The binding site on this LprI family lysozyme inhibitor from Methylomonas posed a problem of mixed chemistry. Its helices displayed methionine, valine, leucine and tyrosine side chains among many charged ones, most of them acidic. A helical minibinder of 64 residues had to cover the nonpolar surface while leaving the nearby charges either paired or in contact with water.

Target sequence: MVVLQFILVLFSLNAFSNECDELPTGSGIRSDCDAKSSLETAEKELDVAYKKLLEILSKSDSYKKQADDLVESQMTWMKYREQFCSIKADINGGSSSWVASSYTYCKSGMAEQQSKELNNILSNFE

Starting binder sequence: MSEIDKRALRLLKMAEELLEEEPEQAHILMEYIIENYVSKLSPEVREEVIRALNEGIAYYERLQ

Co-folded model of the target and the binder:
């Protein structure tokens, strides 16, 4: 009983100590923190999906060319995302911190969409 | 220089271009080169590729 309560308190402390949650809601510094956290999470999920698909294709005798093609496609996609999100954030405008936040959120959203596409392809092998 | 040598060198250049701004993607690509290309390379290209990969992986590990 007491051990279970200590475990719950520890999990609660981790949730309450999230760096972004301590910043003022609606502030620019909170928005930037949230955007970077969103991007980090989305990119971890993207990297997992991408690595998994690349491993499946590279180990298949039938899809070795597609493994090389996927590497090329992902590199091109990363350059496209950088350019597109710079355009979108600059047009949206505002202070330098607002532009940075908009850029980061744009990259995060595109990473989420790319993960969905890669996971859709992966479903053909699972 | 074989076509496989040329592809490996191009993939290595991609990994090097990614390393500072996209280190996780660079690391994934470096491991892909190790697993799928290194054993197939001509001896001279293999030594150059391994040297560059060792340097890139060391850089990546310092970022961790």
């Amino acid at each position: 009983m007491v051990v279970l309560q200590f475990i719950l308190v520890l999990f609660s402390l981790n949730a309450f100590s999230n760096e972004c949650d301590e910043l003022p809601t609606g502030s620019g510094i909170r928005s930037d923190c949230d955007a970077k956290s969103s991007l980090e999470t989305a990119e971890k999920e993207l990297d997992v999906a991408y690595k998994k698909l690349l491993e499946i294709l590279s180990k298949s005798d039938s899809y070795k060319k597609q493994a090389d093609d996927l590497v090329e496609s992902q590199m091109t996609w990363m350059k496209y995302r950088e350019q597109f999100c710079s355009i979108k954030a600059d047009i949206n405008g505002g202070s330098s911190s607002w532009v940075a936040s908009s850029y980061t959120y744009c990259k995060s959203g595109m990473a989420e969409q790319q993960s969905k596409e890669l996971n859709n392809i992966l479903s053909n092998f699972e | 220089m074989s076509e496989i040598d040329k592809r490996a060198l191009r993939l290595l250049k991609m990994a090097e271009e990614l390393l500072e701004e996209e280190p996780e993607q660079a690391h994934i690509l470096m491991e892909y080169i190790i697993e799928n290309y290194v054993s197939k390379l001509s001896p001279e290209v293999r030594e150059e590729v391994i040297r560059a990969l060792n340097e890139g992986i060391a850089y990546y590990e310092r970022l961790q």

All structures and binding outcomes described here were computed, and none was measured at the bench. In the starting model, the binder's first helix laid Met14 and Leu18 against target Met75 and Met78, while its second helix presented Gln25, Ile28, Tyr32 and Tyr37. Each new design was made from the best one so far, called the working design, and compared with it.

## Design 1: I28L

I28L left the binder's predicted hold on the target far looser. Ile28 had rested against target Asp47, Tyr50 and Lys51, whereas the leucine variant could not be placed reliably. The two side chains are isomers, so the result suggested that shape mattered here, perhaps isoleucine's branch close to the backbone. The starting sequence remained the working design.

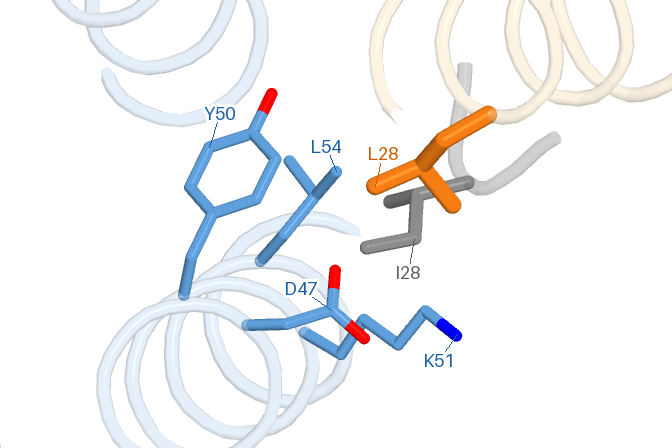
I28L beside target Asp47, Tyr50, Lys51 and Leu54, with the old side chain gray, the new one orange and target residues blue. In every panel, a dashed line is a polar contact in that particular model; the text follows the consensus of the predictions, so the two can differ.

## Design 2: Y32W

Carrying Y32W, the binder was predicted to attach much less firmly. Tyr32 had contacted target Leu54, Ser58, Ala67 and Val71 and hydrogen-bonded to both the backbone and side chain of Asp68. With tryptophan, no dependable binding geometry emerged. Its larger ring may not have fitted, and it lacked the hydroxyl. Tyrosine stayed.

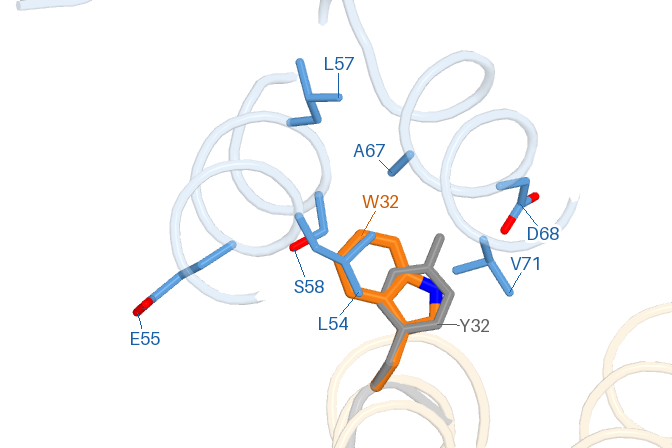
Y32W overlaid on the earlier pose, near target Leu54, Ser58, Ala67, Asp68 and Val71.

## Design 3: Q25S/I28E/Y32I

With Q25S/I28E/Y32I, binding was expected to be far poorer. Gln25 had hydrogen-bonded to target Asp47 and lain against Tyr50 and Met78, so this design disturbed that region along with the contacts of binder Ile28 and Tyr32. Its position on the target was uncertain, and no substitution could be blamed separately. All were discarded.

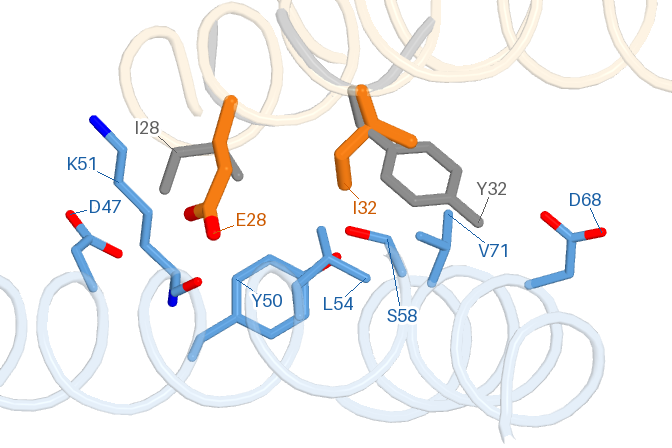
Y32I and I28E superimposed on the earlier pose, with target Asp47, Tyr50, Lys51, Leu54, Asp68 and Val71.

## Design 4: Q25E/Y37L

Q25E/Y37L greatly loosened the modelled hold and was dropped. Binder Gln25 and Tyr37 had hydrogen-bonded to target Asp47 and Asp68, respectively. Glutamate could have repelled Asp47, and a leucine side chain offered Asp68 no hydrogen bond, but the new complex was too uncertain to confirm either explanation.

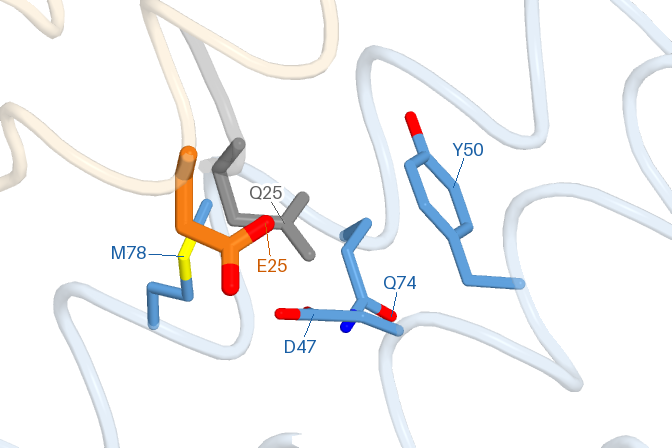
Q25E among target Asp47, Tyr50, Gln74 and Met78.

## Design 5: N36D

The binder carrying N36D was computed to attach less firmly. Asn36, on the second helix, had only grazed target Ser58, while the aspartate formed a salt bridge with target Lys64. That contact did not explain the decline, although exposed ion pairs often gain little over contact with water. Asparagine was retained.

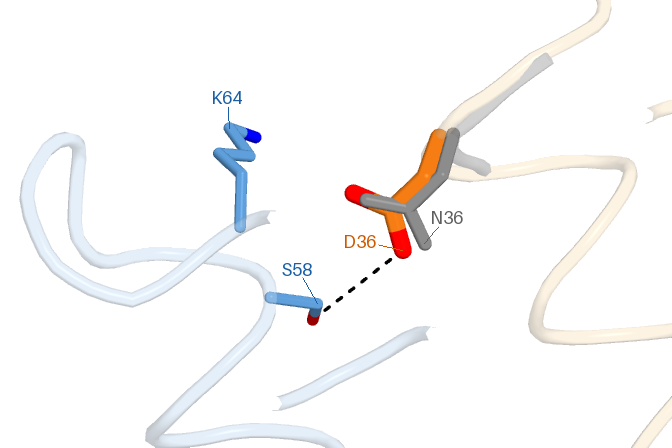
N36D with target Ser58 and Lys64.

## Design 6: M14V/Q25L

Once M14V/Q25L was made, predicted binding was much poorer. Met14 had leaned on target Met75, and Gln25 had met target Asp47, Tyr50 and Met78. The variant had no trustworthy placement. Valine's shorter reach and weaker preference for helices might have contributed, but the two effects could not be separated, and the pair was set aside.

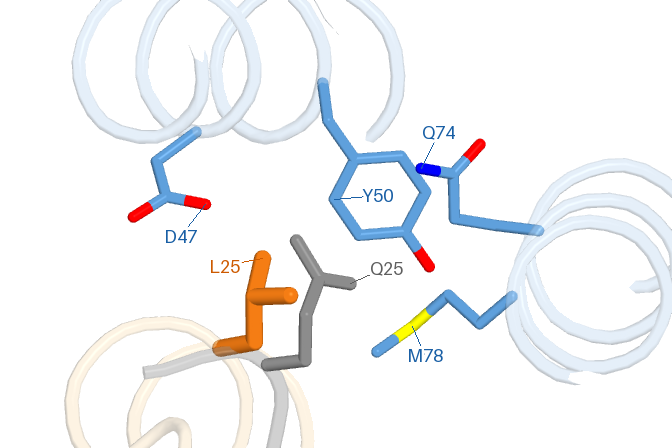
Q25L near target Asp47, Tyr50, Gln74 and Met78.

## Design 7: L11N/Y32F

L11N/Y32F left the predicted hold looser than that of the working design, which stood. Position 11, on the binder's first helix, made only glancing contact before and after. Phe32 preserved the ring's packing against target Leu54, Ser58, Ala67 and Val71 but lost the hydrogen bonds to Asp68, and binder Arg7 lost its salt bridge to that same aspartate. The missing hydroxyl was a plausible cause, though L11N may have shared in the loss.

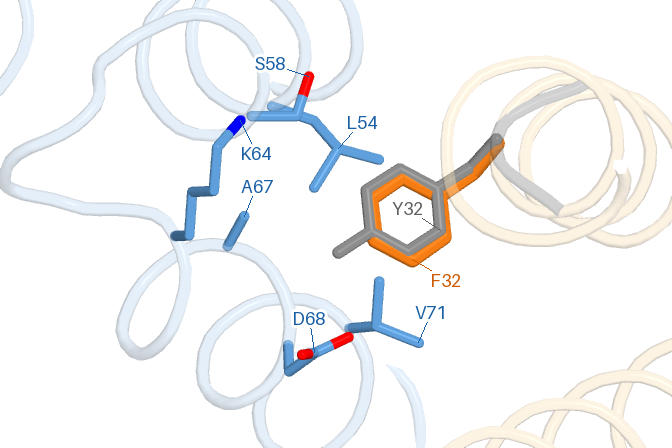
Y32F beside target Leu54, Ser58, Ala67, Asp68 and Val71.

## Design 8: R10S/I28L/Y32E

Bearing R10S/I28L/Y32E, the binder was expected to attach far less firmly, and the design was rejected. Serine removed the charge that binder Arg10 had paired with target Glu72, while glutamate put an acid where Tyr32 had met nonpolar residues and target Asp68. No reliable complex resulted. I28L had already been very costly alone, so the share of the others was unknown.

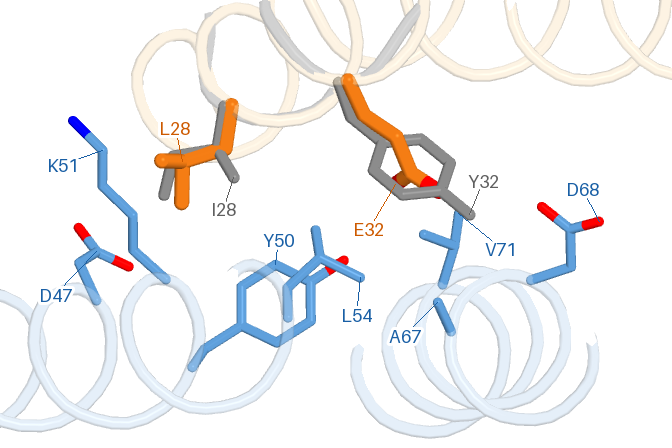
Y32E and I28L laid over the earlier pose, with target Tyr50, Lys51, Leu54, Asp68 and Val71.

## Design 9: L29Y

With L29Y, binding was predicted to be far poorer. Leu29, on the second helix, had merely brushed target Val71, yet tyrosine left the whole binding arrangement in doubt. There may have been too little room for an aromatic ring between the two proteins. The substitution was not kept.

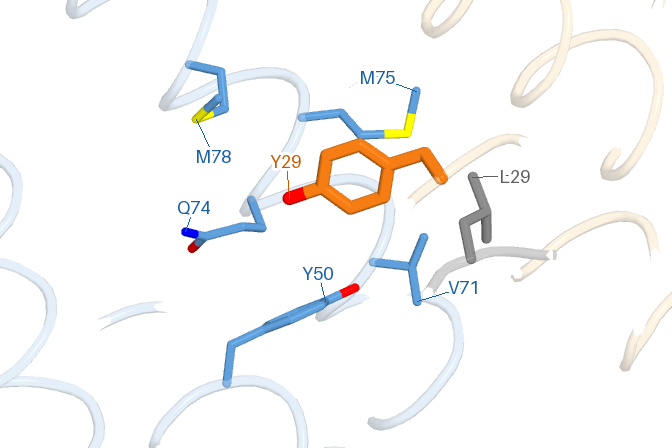
L29Y among target Tyr50, Val71, Gln74, Met75 and Met78.

## Design 10: E17L/Q25L

E17L/Q25L made the computed hold much looser and was abandoned. Glu17, on the first helix, had lightly touched target Lys79, and Gln25 had bonded to target Asp47. The variant could not be positioned with confidence. Losing an attraction to Lys79 was one possible cause, but neither substitution had been tested alone.

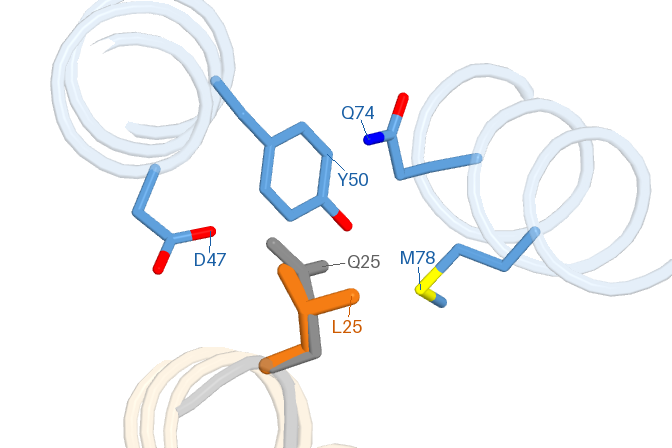
Q25L overlaid on the earlier pose, beside target Asp47, Tyr50, Gln74 and Met78.

## Design 11: M14I/Q25E

Carrying M14I/Q25E, the binder was modelled as attaching much less firmly. A branched residue replaced the flexible methionine that had met target Met75, and an acid again replaced the glutamine next to target Asp47. The new contacts could not be determined. Both Q25E designs had fared badly, consistent with charge repulsion, though each included another substitution. The working design was unchanged.

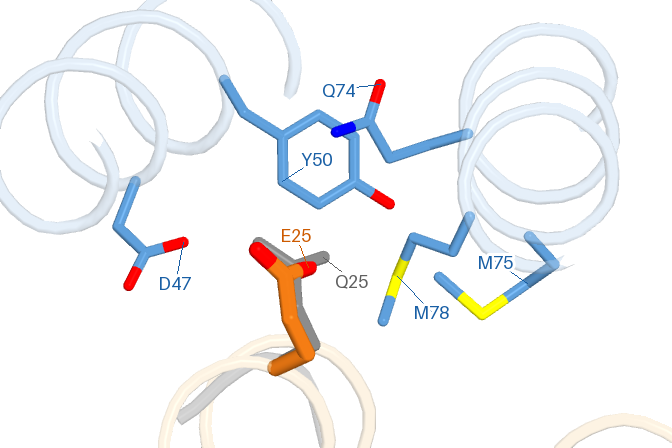
Q25E with target Asp47, Tyr50, Gln74, Met75 and Met78.

## Design 12: R10S

When R10S was made alone, predicted binding was comparable to that of the working design. The salt bridge from binder Arg10 to target Glu72 disappeared, and serine made no lasting contact in its place. That ion pair therefore seemed to contribute little. With no clear gain, serine was not adopted.

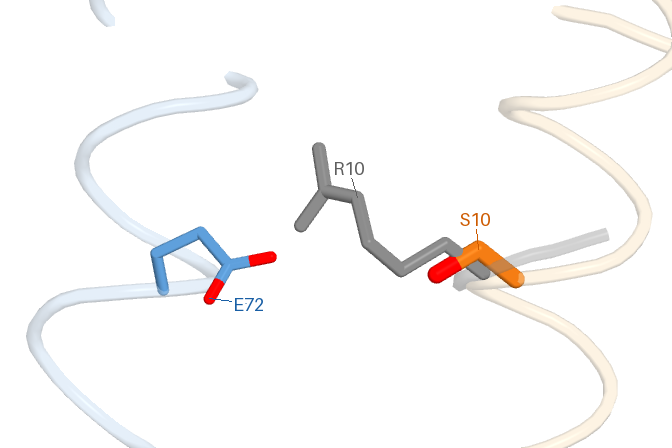
R10S opposite target Glu72.

## Design 13: R10H/E22Q

R10H/E22Q left the predicted hold tighter, and this became the working design. His10 lay against target Glu72 and replaced the salt bridge with a hydrogen bond. In the binder's loop, Glu22 had paired with target Arg81 but also sat near the negative Glu43. Gln22 shed both interactions while staying against target Met78. Binder Arg7 and Met14 also gained packing on target Glu72 and Val71, respectively. Relief of repulsion was a reasonable explanation, although histidine could also have helped.

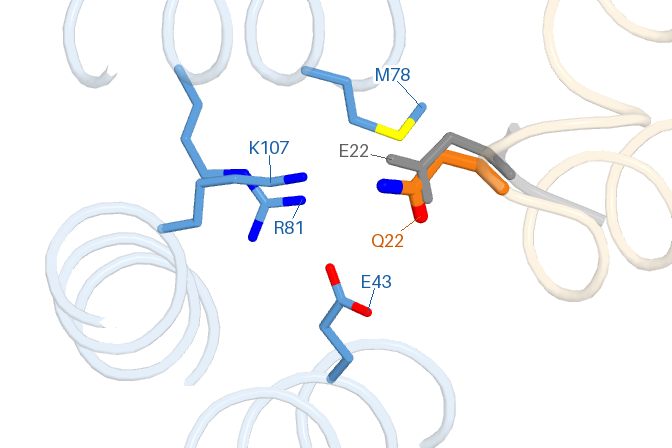
E22Q near target Glu43, Met78, Arg81 and Lys107.

## Design 14: E24R

With E24R added, the binder was expected to attach more firmly. Glu24, early in the second helix, had scarcely reached target Asp47. Arginine formed salt bridges with target Glu40 and Asp47 and lay along Lys44, while binder Gln22 gained a hydrogen bond to target Glu43. Reversing the charge probably turned repulsion from this acidic patch into attraction. E24R joined R10H/E22Q in the working design.

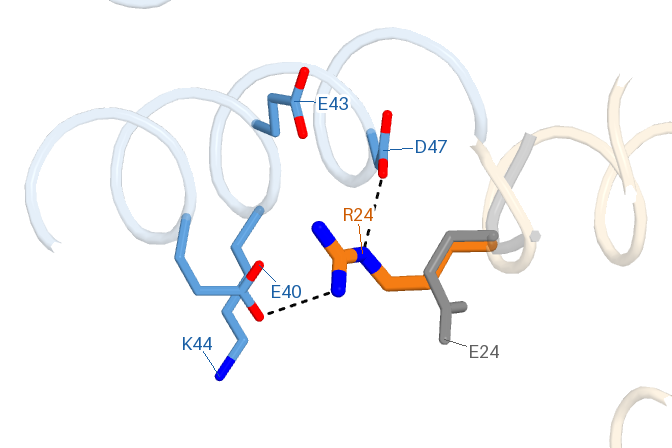
E24R facing target Glu40, Glu43, Lys44 and Asp47.

## Design 15: L29V

After L29V, binding was computed to be poorer. Both side chains contacted target Val71, but binder Arg7 lost its packing and salt bridge with target Glu72, and binder Met14 lost Val71. New contacts from binder Leu11 to Val71 and from Arg24 to target Glu43 apparently did not compensate. Valine's branching may have shifted how the helices sat, and it was not carried forward.

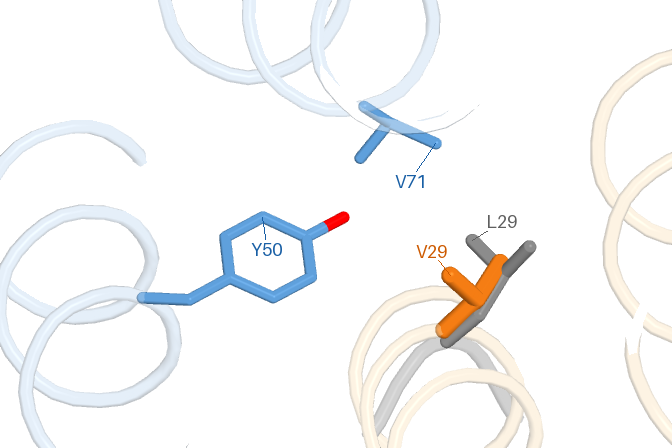
L29V beside target Tyr50 and Val71.

## Design 16: L18E

L18E left the modelled hold far looser. Leu18 had covered target Met75 and Met78, whereas glutamate touched Met75 and Lys79 and gave up Met78. Binder Gln22 also switched its hydrogen bond from target Glu43 to Glu82, among other rearrangements. The likely cost was replacing nonpolar cover for the methionines with a charged group that prefers water. Leucine stayed.

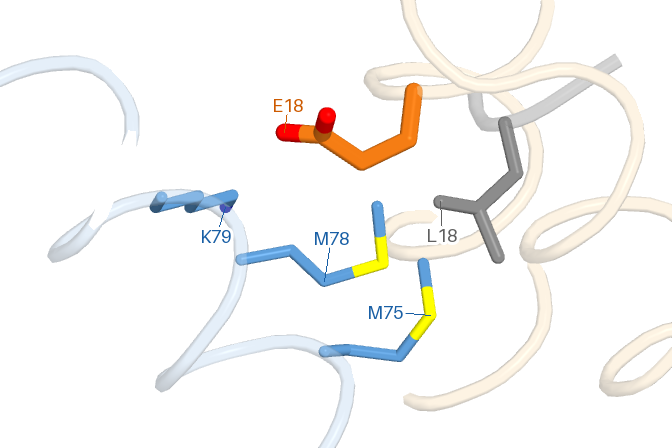
L18E against target Met75, Met78 and Lys79.

## Design 17: Q25L/L29A/I34E

Carrying Q25L/L29A/I34E, the binder was predicted to attach more firmly, and all three substitutions entered the working design. Leu25 gave up the hydrogen bond to target Asp47 and nestled among Tyr50, Gln74, Met75 and Met78. Ala29 touched target Met75 instead of Val71, and binder position 34 had no persistent contact before or after. On the first helix, Leu11, Met14 and Leu18 gained contact with target Glu72, Thr76 and Lys79, respectively, although some contacts lapsed, including the bond from binder Gln22 to target Glu43.

Q25L had appeared in two much poorer designs, both retaining Leu29. The smaller alanine may have let Leu25 settle against the methionines, but the accompanying substitutions and the working design also differed, so this remained an inference.

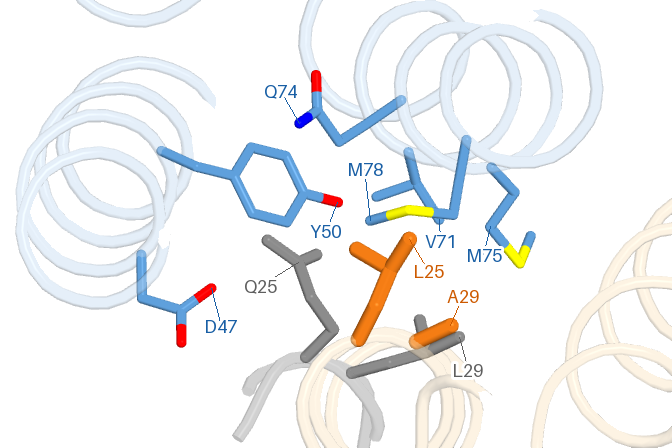
Q25L and L29A with target Asp47, Tyr50, Val71, Gln74, Met75 and Met78.

## Design 18: L18I/Y32L

With L18I/Y32L, binding was expected to be much poorer, and neither substitution was kept. Ile18 retained target Met75 and Lys79 but lost Met78. Leu32 reached only target Val71, forfeiting tyrosine's other packing and its hydrogen bonds to Asp68. Either loss could have mattered, since single substitutions at both positions had been damaging.

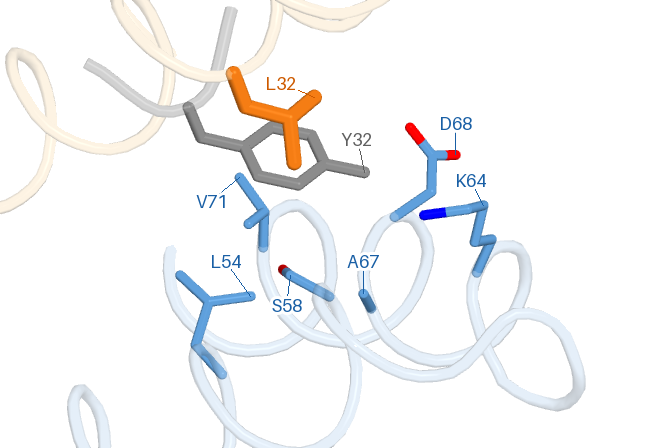
Y32L near target Leu54, Ala67, Asp68 and Val71.

## What the predictions favored

The best design overall was design 17, which combined R10H/E22Q/E24R/Q25L/L29A/I34E. It was predicted to bind far better than the starting sequence, and its interface was modelled with confidence.

Final binder sequence: MSEIDKRALHLLKMAEELLEEQPRLAHIAMEYIEENYVSKLSPEVREEVIRALNEGIAYYERLQ

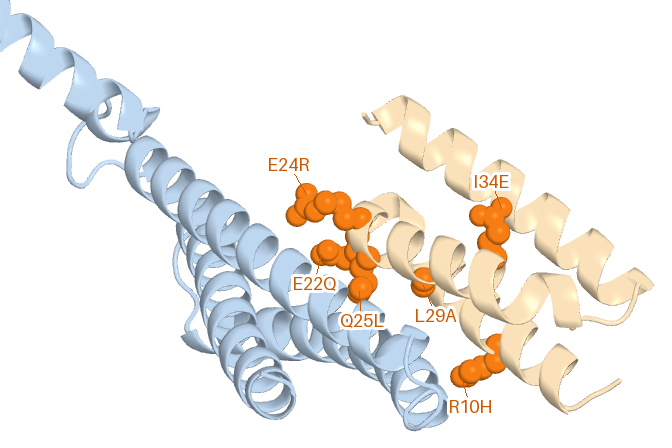
The whole final complex, with the target pale blue, the binder pale orange and side chains that differ from the start as orange spheres.

The predictions favored a nonpolar center, with binder Met14, Leu18, Leu25 and Ala29 gathered around target Met75 and Met78, though the last two were supported only in combination. Beside them, they favored isoleucine at binder position 28 against target Tyr50 and Lys51, and tyrosine at 32, whose ring covered target Leu54, Ala67 and Val71 while its hydroxyl bonded to Asp68.

Around that center, the target's acids were best met by positive or neutral polar binder residues: Arg24 at Glu43 and Asp47, a neutral Gln22 nearby, and Arg7, His10 and Tyr37 around Asp68 and Glu72. The predictions argued against acids at binder positions 18, 24 and 36, and less certainly at 22 and 25. They also disfavored leucine at 28, tyrosine or valine at 29, and every design that replaced Met14 or Tyr32. A salt bridge alone was a poor guide to predicted binding, which appeared to depend more on side-chain shape and on suiting the charge of the surrounding patch.